Mutations in a minibinder against tubulin-specific chaperone A

The target is tubulin-specific chaperone A from Monodopsidaceae, possibly a single domain of it.

Target sequence: MGSLTDQNTAGTDELLRQLKIKVGVARRLIKEAASYEKEAAAQEQKIAGMRTEGRDSYDIKKQEEVLQESYMMIPDSKSRLQAALEHLAAFLTQSRDVKEVQESDVYAEANELATQLVTADSSG

Starting binder sequence: SNYTKEEMMEILRELIQLLQDAIAGKRQQIADSGGKGKKAIAMLEKRVQLLKELIAKYEKEEAQ

The predicted pose of the binder on its target:
Amino acid sequence: MGSLTDQNTAGTDELLRQLKIKVGVARRLIKEAASYEKEAAAQEQKIAGMRTEGRDSYDIKKQEEVLQESYMMIPDSKSRLQAALEHLAAFLTQSRDVKEVQESDVYAEANELATQLVTADSSG
Amino acid sequence: SNYTKEEMMEILRELIQLLQDAIAGKRQQIADSGGKGKKAIAMLEKRVQLLKELIAKYEKEEAQ
Repeated sequence: MGSLTDQNTAGTDELLRQLKIKVGVARRLIKEAASYEKEAAAQEQKIAGMRTEGRDSYDIKKQEEVLQESYMMIPDSKSRLQAALEHLAAFLTQSRDVKEVQESDVYAEANELATQLVTADSSG
Repeated sequence: SNYTKEEMMEILRELIQLLQDAIAGKRQQIADSGGKGKKAIAMLEKRVQLLKELIAKYEKEEAQ
């Protein structure tokens, strides 16, 4: 039994568990943001094709409204991702001195995700 | 990574909290701007409802 860590073992397991959850949140938000961007790009191509085919202007306008919905969701999804990455980075700072955390695979994964915050953002 | 059912439900709850914070912020903006952004709020609320339904499915399986 890790004798010097009897209290810390329970706390360490909880730290590792919380880190795993925050990683999962961030990964789902990355996927969501990418999905909105992919959806918007696909919709732009669809509209361009409709214009080339001479499709009815009312039908094109309806598709442009769908495109605007995707455009509205992109900044919102990125803002939620930013918040999740900020929470993750703060948690990393609080837990980085714990050896079992430092040695964990989830810690390495969390640090990799947190680099997206630094490289993508001037406000943080 | 493999997530247990309990871990997945916690992830979904944190995603819901982030959505609810976004909705609250947009509602404050709409109060200031006369209704712009209602569609974005509706889309976010729909996403909250979908995540709550997923949590309910996990809870139902756990009770059985």

All structures and outcomes described here are model predictions, and none comes from an experiment.

Step 1 takes the starting design as the reference and puts arginine in place of the binder's Tyr3 and tyrosine in place of Leu19. The variant is predicted to bind much more weakly. Tyr3 lies against the target's Lys20 and Gly24 and hydrogen bonds to both backbones, whereas arginine only grazes Gly24. Nearby, binder Asn2 and Glu7 also lose contacts. Tyr19 keeps the contact with target Arg80 and adds a hydrogen bond to Glu32, so the loosened N-terminal loop is the likelier cause.

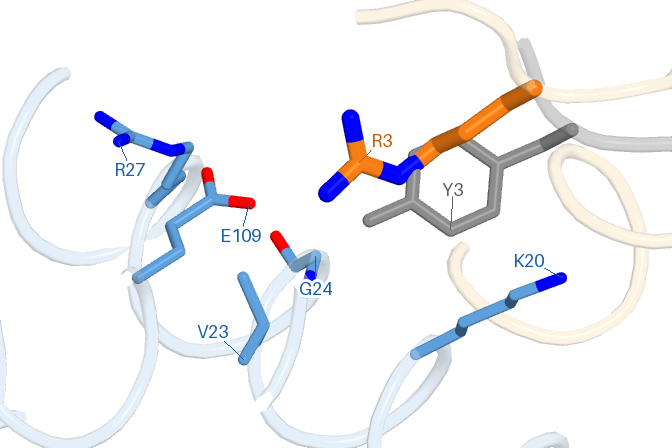
Arginine in place of Tyr3 near target Lys20, Val23 and Gly24, with the old side chain gray, the new one orange and target residues blue. Dashes in these pictures mark polar contacts in a single prediction; the text follows the consensus of the predictions, so the two can differ.

Step 2 tries phenylalanine in place of Leu15 and leucine in place of Met43, and the pair underperforms in silico. Leu15, on the first helix, rests on the target's Val25, Arg28 and Leu29. The larger ring gives up Val25 and reaches Glu32. On the second helix, Leu43 hardly meets target Met73, where methionine covers both it and Glu69. Binder Glu14 also loses its salt bridge to Lys22. Either mutation could be spoiling the fit.

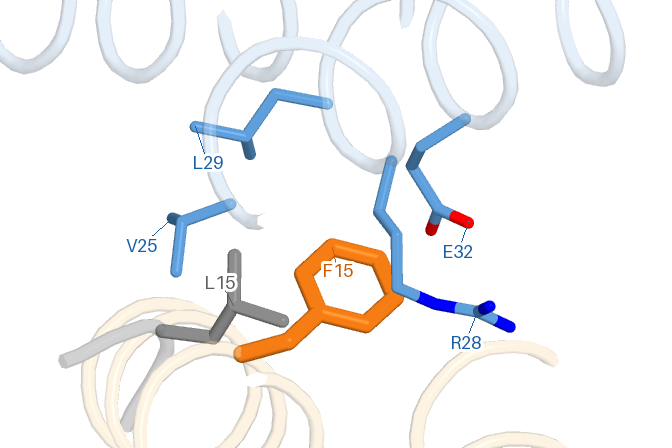
Phenylalanine in place of Leu15, with target Val25, Arg28, Leu29 and Glu32.

With tyrosine in place of Ile11 and threonine in place of Arg47, step 3 is far less likely to bind, by the model. No reliable placement of the binder emerges, so new contacts cannot be read. In the reference, Ile11 fits against the target's Ile21, Gly24 and Val25, and Arg47 forms a salt bridge with Glu32. Tyrosine may be too large for that site, and threonine cannot replace the charge pair, but the two effects are not separated.

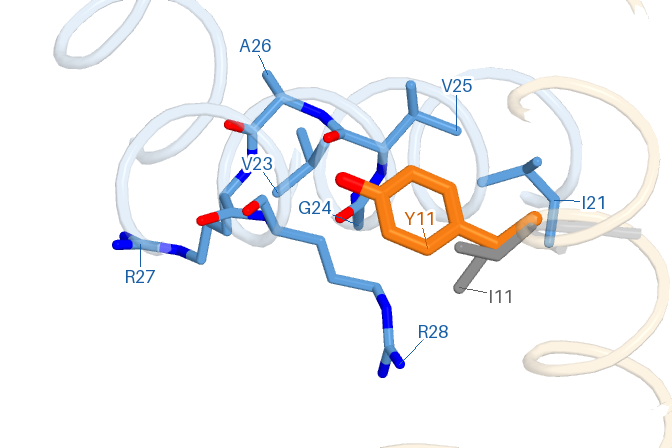
Tyrosine in place of Ile11, laid onto the earlier design's pose, with target Ile21 and Val23 through Arg28.

Step 4 has isoleucine in place of Leu12 and lysine in place of Gln20. Together they are predicted to impair binding. Leu12 only brushes the target's Arg28, isoleucine makes no lasting contact, and binder position 20 stays clear of the target with either residue. The contacts do not explain the drop.

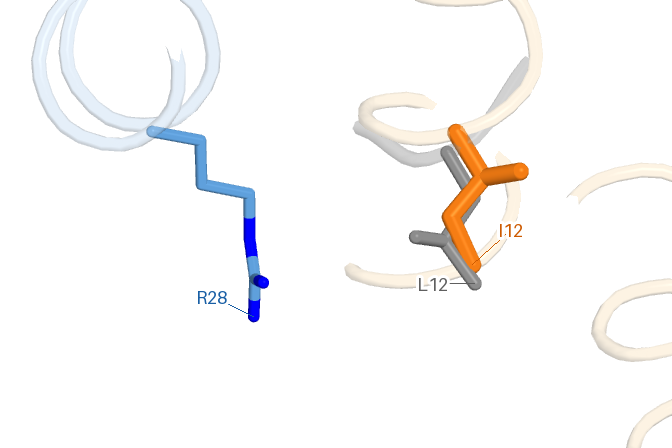
Isoleucine in place of Leu12, with target Arg28.

Step 5 puts glutamate in place of Met8 and valine in place of Ala31, and the design is predicted to bind more tightly. Met8 makes only glancing contact with the target's Arg28, while glutamate forms a salt bridge with it. Binder position 31 is away from the interface before and after. The new charge pair is the natural explanation, although it is not tested alone. Both mutations are carried forward in the new reference.

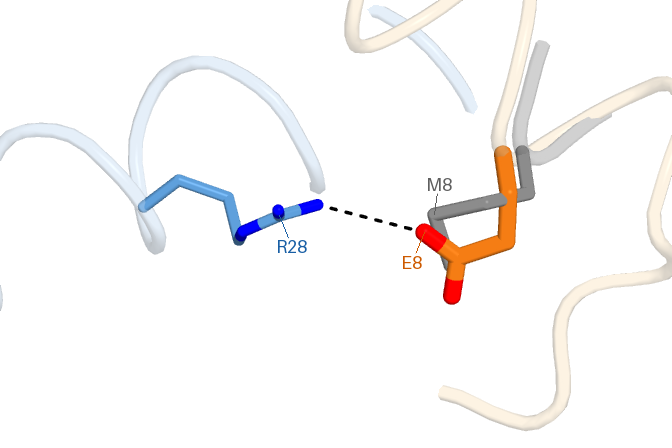
Glutamate in place of Met8, with target Arg28.

Step 6, with asparagine in place of Ile11 and phenylalanine in place of Leu18, heavily underperforms in silico. Asn11 hydrogen bonds to the target's Arg28 and the backbone of Ile21, but gives up isoleucine's nonpolar contact with Ile21 and Val25. Phe18 extends from target Arg80 to Leu29 and Ala84. Both variants at position 11 fare badly, which suggests a need for a compact hydrophobic side chain, though each comes with a second mutation.

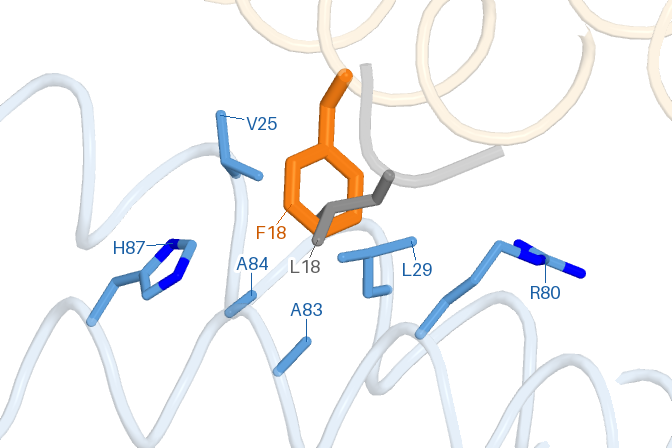
Phenylalanine in place of Leu18, with target Val25, Leu29, Arg80, Ala83, Ala84 and His87.

In step 7, glutamate in place of Leu19 and alanine in place of Leu44 leave predicted binding about the same. Glu19 gains a salt bridge with the target's Arg80 but sits near the like charge of Glu32. Ala44 is too short to keep leucine's contacts with target Met73 and Asp76, while binder Arg47 picks up a salt bridge to Asp76. Gains and losses may cancel, and the reference is unchanged.

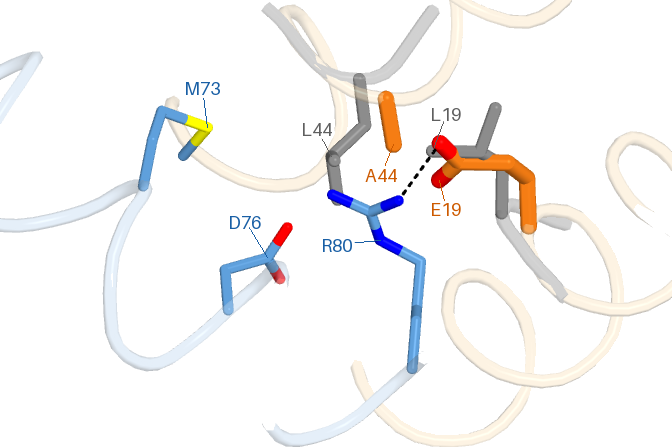
Glutamate in place of Leu19 and alanine in place of Leu44, with target Met73, Asp76 and Arg80.

Step 8 reverses charges, with arginine in place of Glu8 and glutamate in place of Lys39. The result is less likely to bind, by the model. Glu8 pairs with the target's Arg28, and Lys39 pairs with Glu69 while touching Met72. Neither replacement holds any contact. Each now carries the same charge as the former partner, so repulsion at either site could contribute.

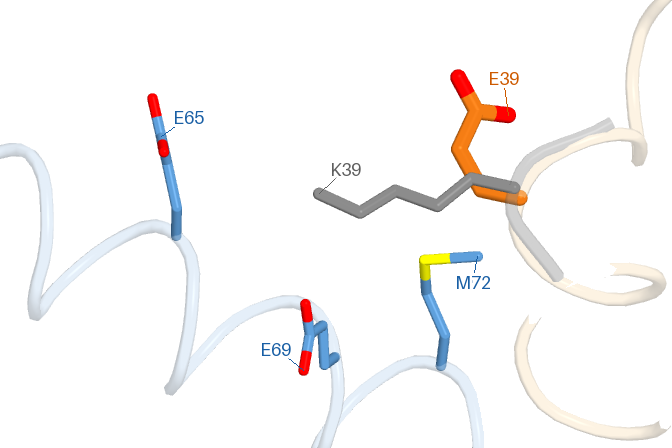
Glutamate in place of Lys39, with target Glu65, Glu69 and Met72.

Step 9 brings isoleucine in place of Leu18 and arginine in place of Ala40, and is predicted to bind more weakly. Ile18 meets the target's Arg80 as leucine does, and Arg40 settles against Met72 and Met73, which alanine hardly reaches. However, binder Ala22 loses Arg80 and Leu44 loses Asp76. The new side chains may gain their fit at their neighbours' expense.

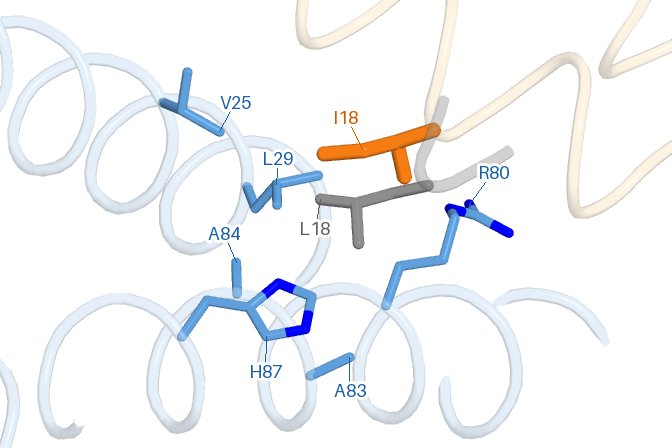
Isoleucine in place of Leu18, with target Val25, Leu29, Arg80, Ala83, Ala84 and His87.

Step 10 combines tyrosine in place of Leu19 with tyrosine in place of Glu62, which is predicted to impair binding. Tyr19 again hydrogen bonds to the target's Glu32 and stays against Arg80, and binder position 62 remains off the interface. Binder Leu18, Met43 and Leu44 each lose a contact. The ring at 19 may disturb the surrounding fit, since neither variant carrying it benefits overall.

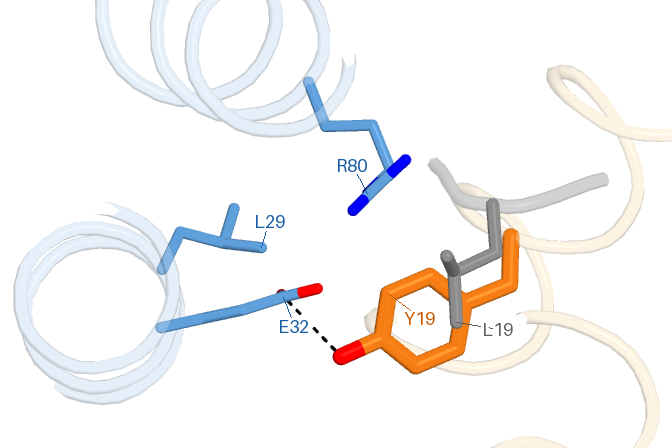
Tyrosine in place of Leu19, with target Leu29, Glu32 and Arg80.

For step 11, glutamine in place of Asn2 and serine in place of Glu6 perform on a par with the reference in silico. The hydrogen bond from binder position 2 to the target's Lys20 involves backbone and survives the swap. Glu6 has no regular partner, and serine only skims target Arg17. Neither mutation is kept.

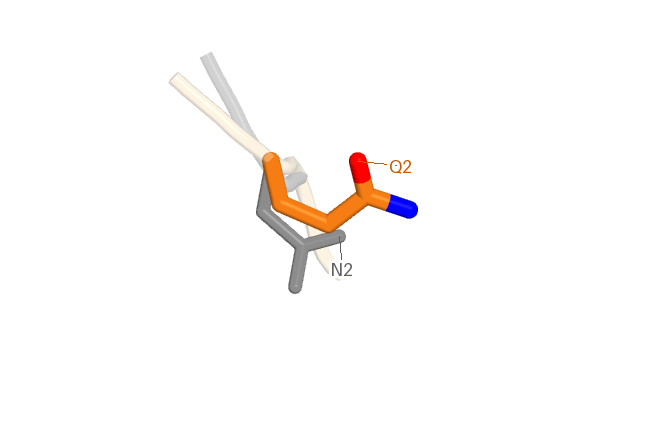
Glutamine in place of Asn2, with no target residue close enough to be drawn.

Step 12 puts glutamate in place of Leu12 and isoleucine in place of Leu15. This variant outperforms the reference in silico. Glu12 only brushes the target's Arg28, as leucine does, though its charge may suit that basic neighbourhood. Ile15 keeps Arg28 and Leu29 and lets go of Val25. The binder also shifts on the target, and its Lys46 takes over from Lys39 in pairing with Glu69 and touching Met72. The gain may come from this rearrangement as a whole. Both mutations are carried forward in the new reference.

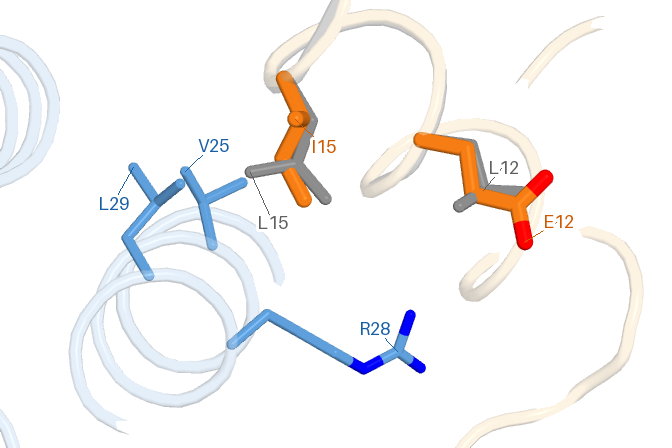
Isoleucine in place of Leu15 and glutamate in place of Leu12, with target Val25, Arg28 and Leu29.

Step 13 restores leucine in place of Ile15 and adds lysine in place of Gln20. Predicted binding hardly moves, and the reference stands. Leucine touches the target's Arg28 and Leu29 just as isoleucine does, and Lys20 of the binder finds no partner, though Ile11 slips off Arg28. Position 15 seems to accept either residue, which hints that Glu12 matters more to the previous gain.

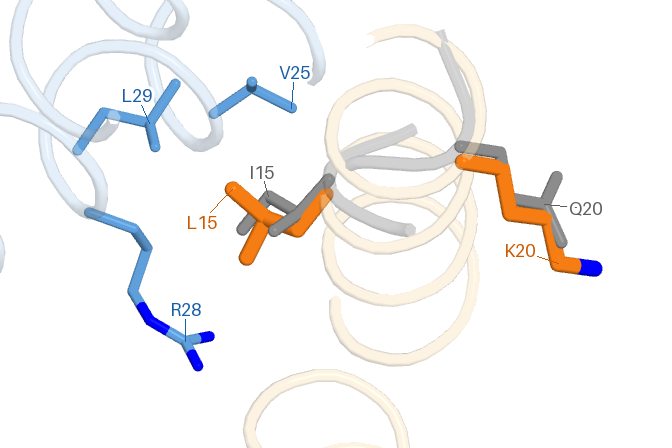
Leucine in place of Ile15 and lysine in place of Gln20, with target Val25, Arg28 and Leu29.

Step 14 pairs lysine in place of Met9 with leucine in place of Ile15, and is predicted to bind far more weakly. Leu15 regains the target's Val25, but binder Lys46 loses Glu69 and Met72 while Lys39 returns to Glu69. Since Leu15 is tolerated in step 13, suspicion falls on Lys9. Position 9 has no stable target contact either way, so any effect is presumably indirect, perhaps through charge or the binder's own fold.

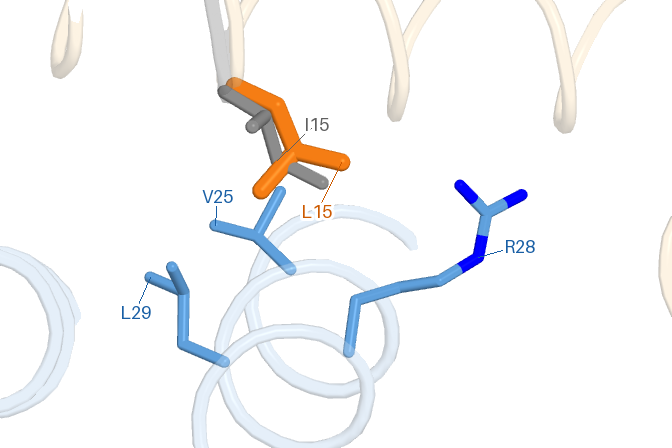
Leucine in place of Ile15, with target Val25, Arg28 and Leu29.

Arginine in place of Tyr3 and tryptophan in place of Tyr58 make step 15 much less likely to bind, by the model. Arg3 again loses the hydrogen bonds and close fit to the target's Lys20 and Gly24. Tyr58, which hydrogen bonds to target Glu32 in the current reference, gives way to a ring that makes no lasting contact, and the binder moves. Both variants with Arg3 drop sharply, pointing to Tyr3 as an anchor, although losing Tyr58 may add to the damage.

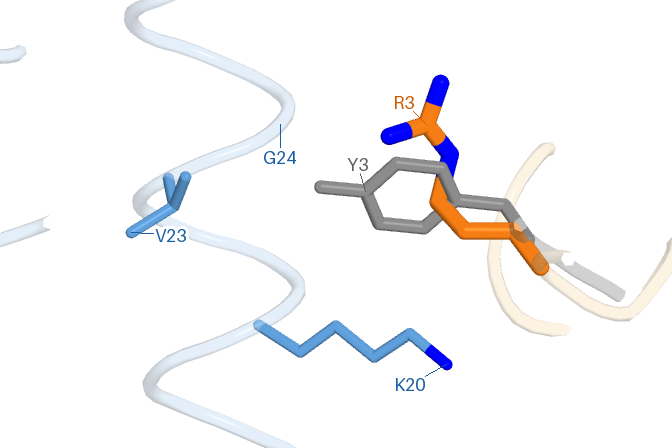
Arginine in place of Tyr3, with target Lys20, Val23 and Gly24.

Step 16 uses methionine in place of Glu12 and phenylalanine in place of Leu54, and underperforms in silico. Glu12 lightly touches the target's Arg28, and Leu54 skims Glu32, Tyr36, Met73 and Arg80. Neither replacement keeps these contacts. The salt bridge to target Glu69 passes from binder Lys46 back to Lys39. One or both of the original residues may help hold the newer pose.

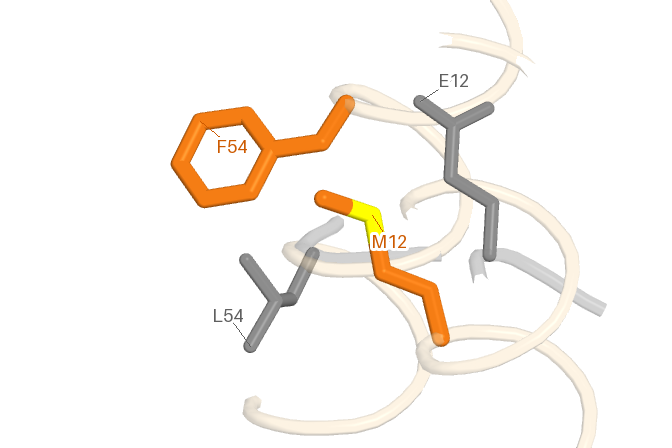
Phenylalanine in place of Leu54 and methionine in place of Glu12, with the old binder laid onto the new pose and no target residue close enough to be drawn.

Step 17 has glutamine in place of Asn2 and tryptophan in place of Glu10, and is about as likely to bind as the reference, by the model. Gln2 again preserves the backbone hydrogen bond to the target's Lys20. Trp10 gives up the salt bridge with Arg17 but stays against Ile21. Either that bridge contributes little or the ring makes up for it. The reference is retained.

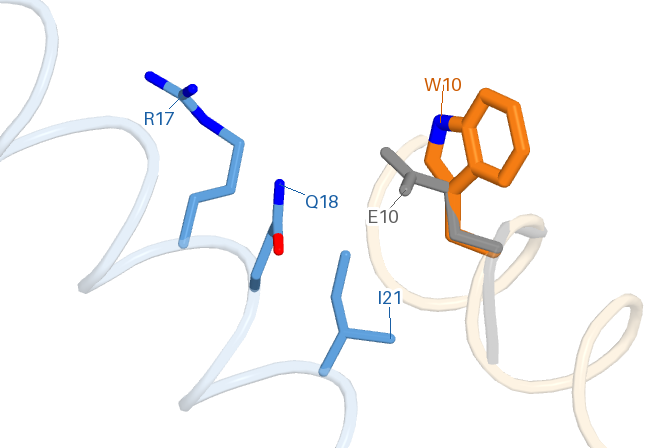
Tryptophan in place of Glu10, with target Arg17, Gln18 and Ile21.

In step 18, aspartate in place of Gly37 and proline in place of Lys38 have no clear effect on predicted binding. These positions lie where the binder's connecting loop enters the second helix, a place where both new residues are commonly tolerated. Neither position engages the target before or after, and the mutations are not adopted.

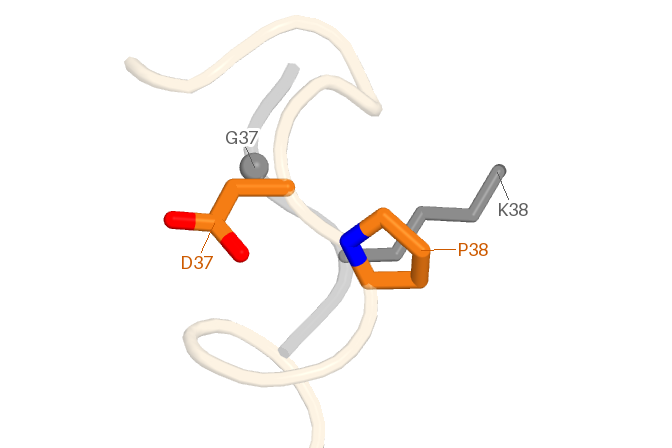
Aspartate in place of Gly37 and proline in place of Lys38, with no target residue close enough to be drawn.

Step 19 puts asparagine in place of Arg47 and glycine in place of Leu50, which is predicted to impair binding severely. In the reference, Arg47 lies against the target's Met72 and pairs with Asp76, and Leu50 covers Glu69, Met72 and Met73. Asparagine merely grazes Glu32 and Tyr36, glycine touches nothing, and binder Lys46 loses Glu69. The second helix probably loses much of its grip, and glycine may also destabilize it.

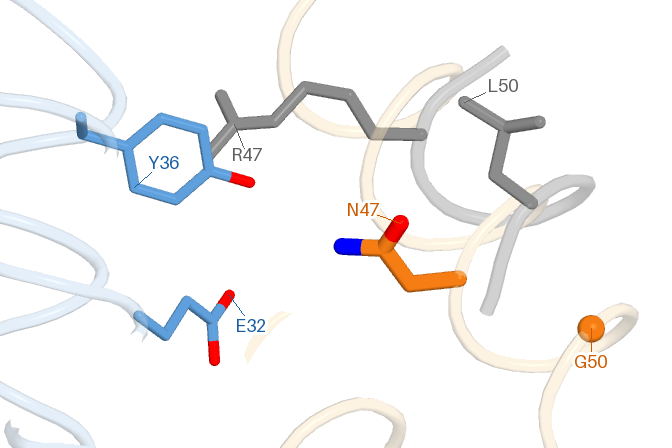
Asparagine in place of Arg47 and glycine in place of Leu50, with the old binder laid onto the new pose and target Glu32 and Tyr36 drawn.

The best design overall is the reference from step 12, which differs from the start by Glu8, Glu12, Ile15 and Val31. It is predicted to bind more tightly than the starting design, and its interface is modelled with confidence.

Final binder sequence: SNYTKEEEMEIEREIIQLLQDAIAGKRQQIVDSGGKGKKAIAMLEKRVQLLKELIAKYEKEEAQ

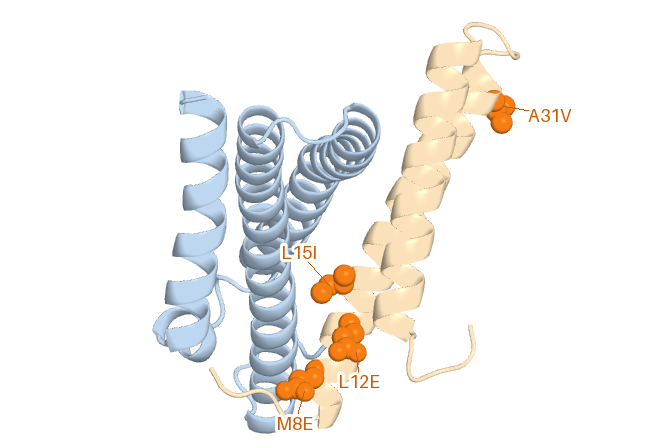
The whole final complex, with the target pale blue, the binder pale orange and the side chains that differ from the start as orange spheres.

The predictions favor a binder that grips two patches of this target, with the caution that every mutation is tested in a pair. On the patch from target Arg17 to Leu29, they favor binder Tyr3 against Lys20 and Gly24, a compact hydrophobe such as Ile11 over Ile21, Gly24 and Val25, and isoleucine or leucine at 15 against Arg28 and Leu29. Acidic residues suit the basic rim. Binder Glu7 pairs with Lys20 and Glu14 with Lys22, and glutamates at 8 and 12, near Arg28, each arrive with a predicted gain.

On the patch from target Glu69 to Asp76, the predictions favor the opposite charge around a hydrophobic centre. Binder Lys46 pairs with Glu69, Arg47 and Lys26 pair with Asp76, and Met43 and Leu50 cover Met72, with Leu50 also reaching Met73. Between the patches, binder Leu19 meets Arg80 and Tyr58 hydrogen bonds to Glu32. Binder positions 2, 6, 10, 37 and 38 appear tolerant of the changes tried.

The predictions argue against arginine at binder position 3, tyrosine or asparagine at 11, lysine at 9, charge reversals facing the target's Arg28 and Glu69, and shortening Arg47 and Leu50. Aromatic rings at binder positions 15, 18, 19 and 54 appear only in variants that fare worse, even where they add contacts.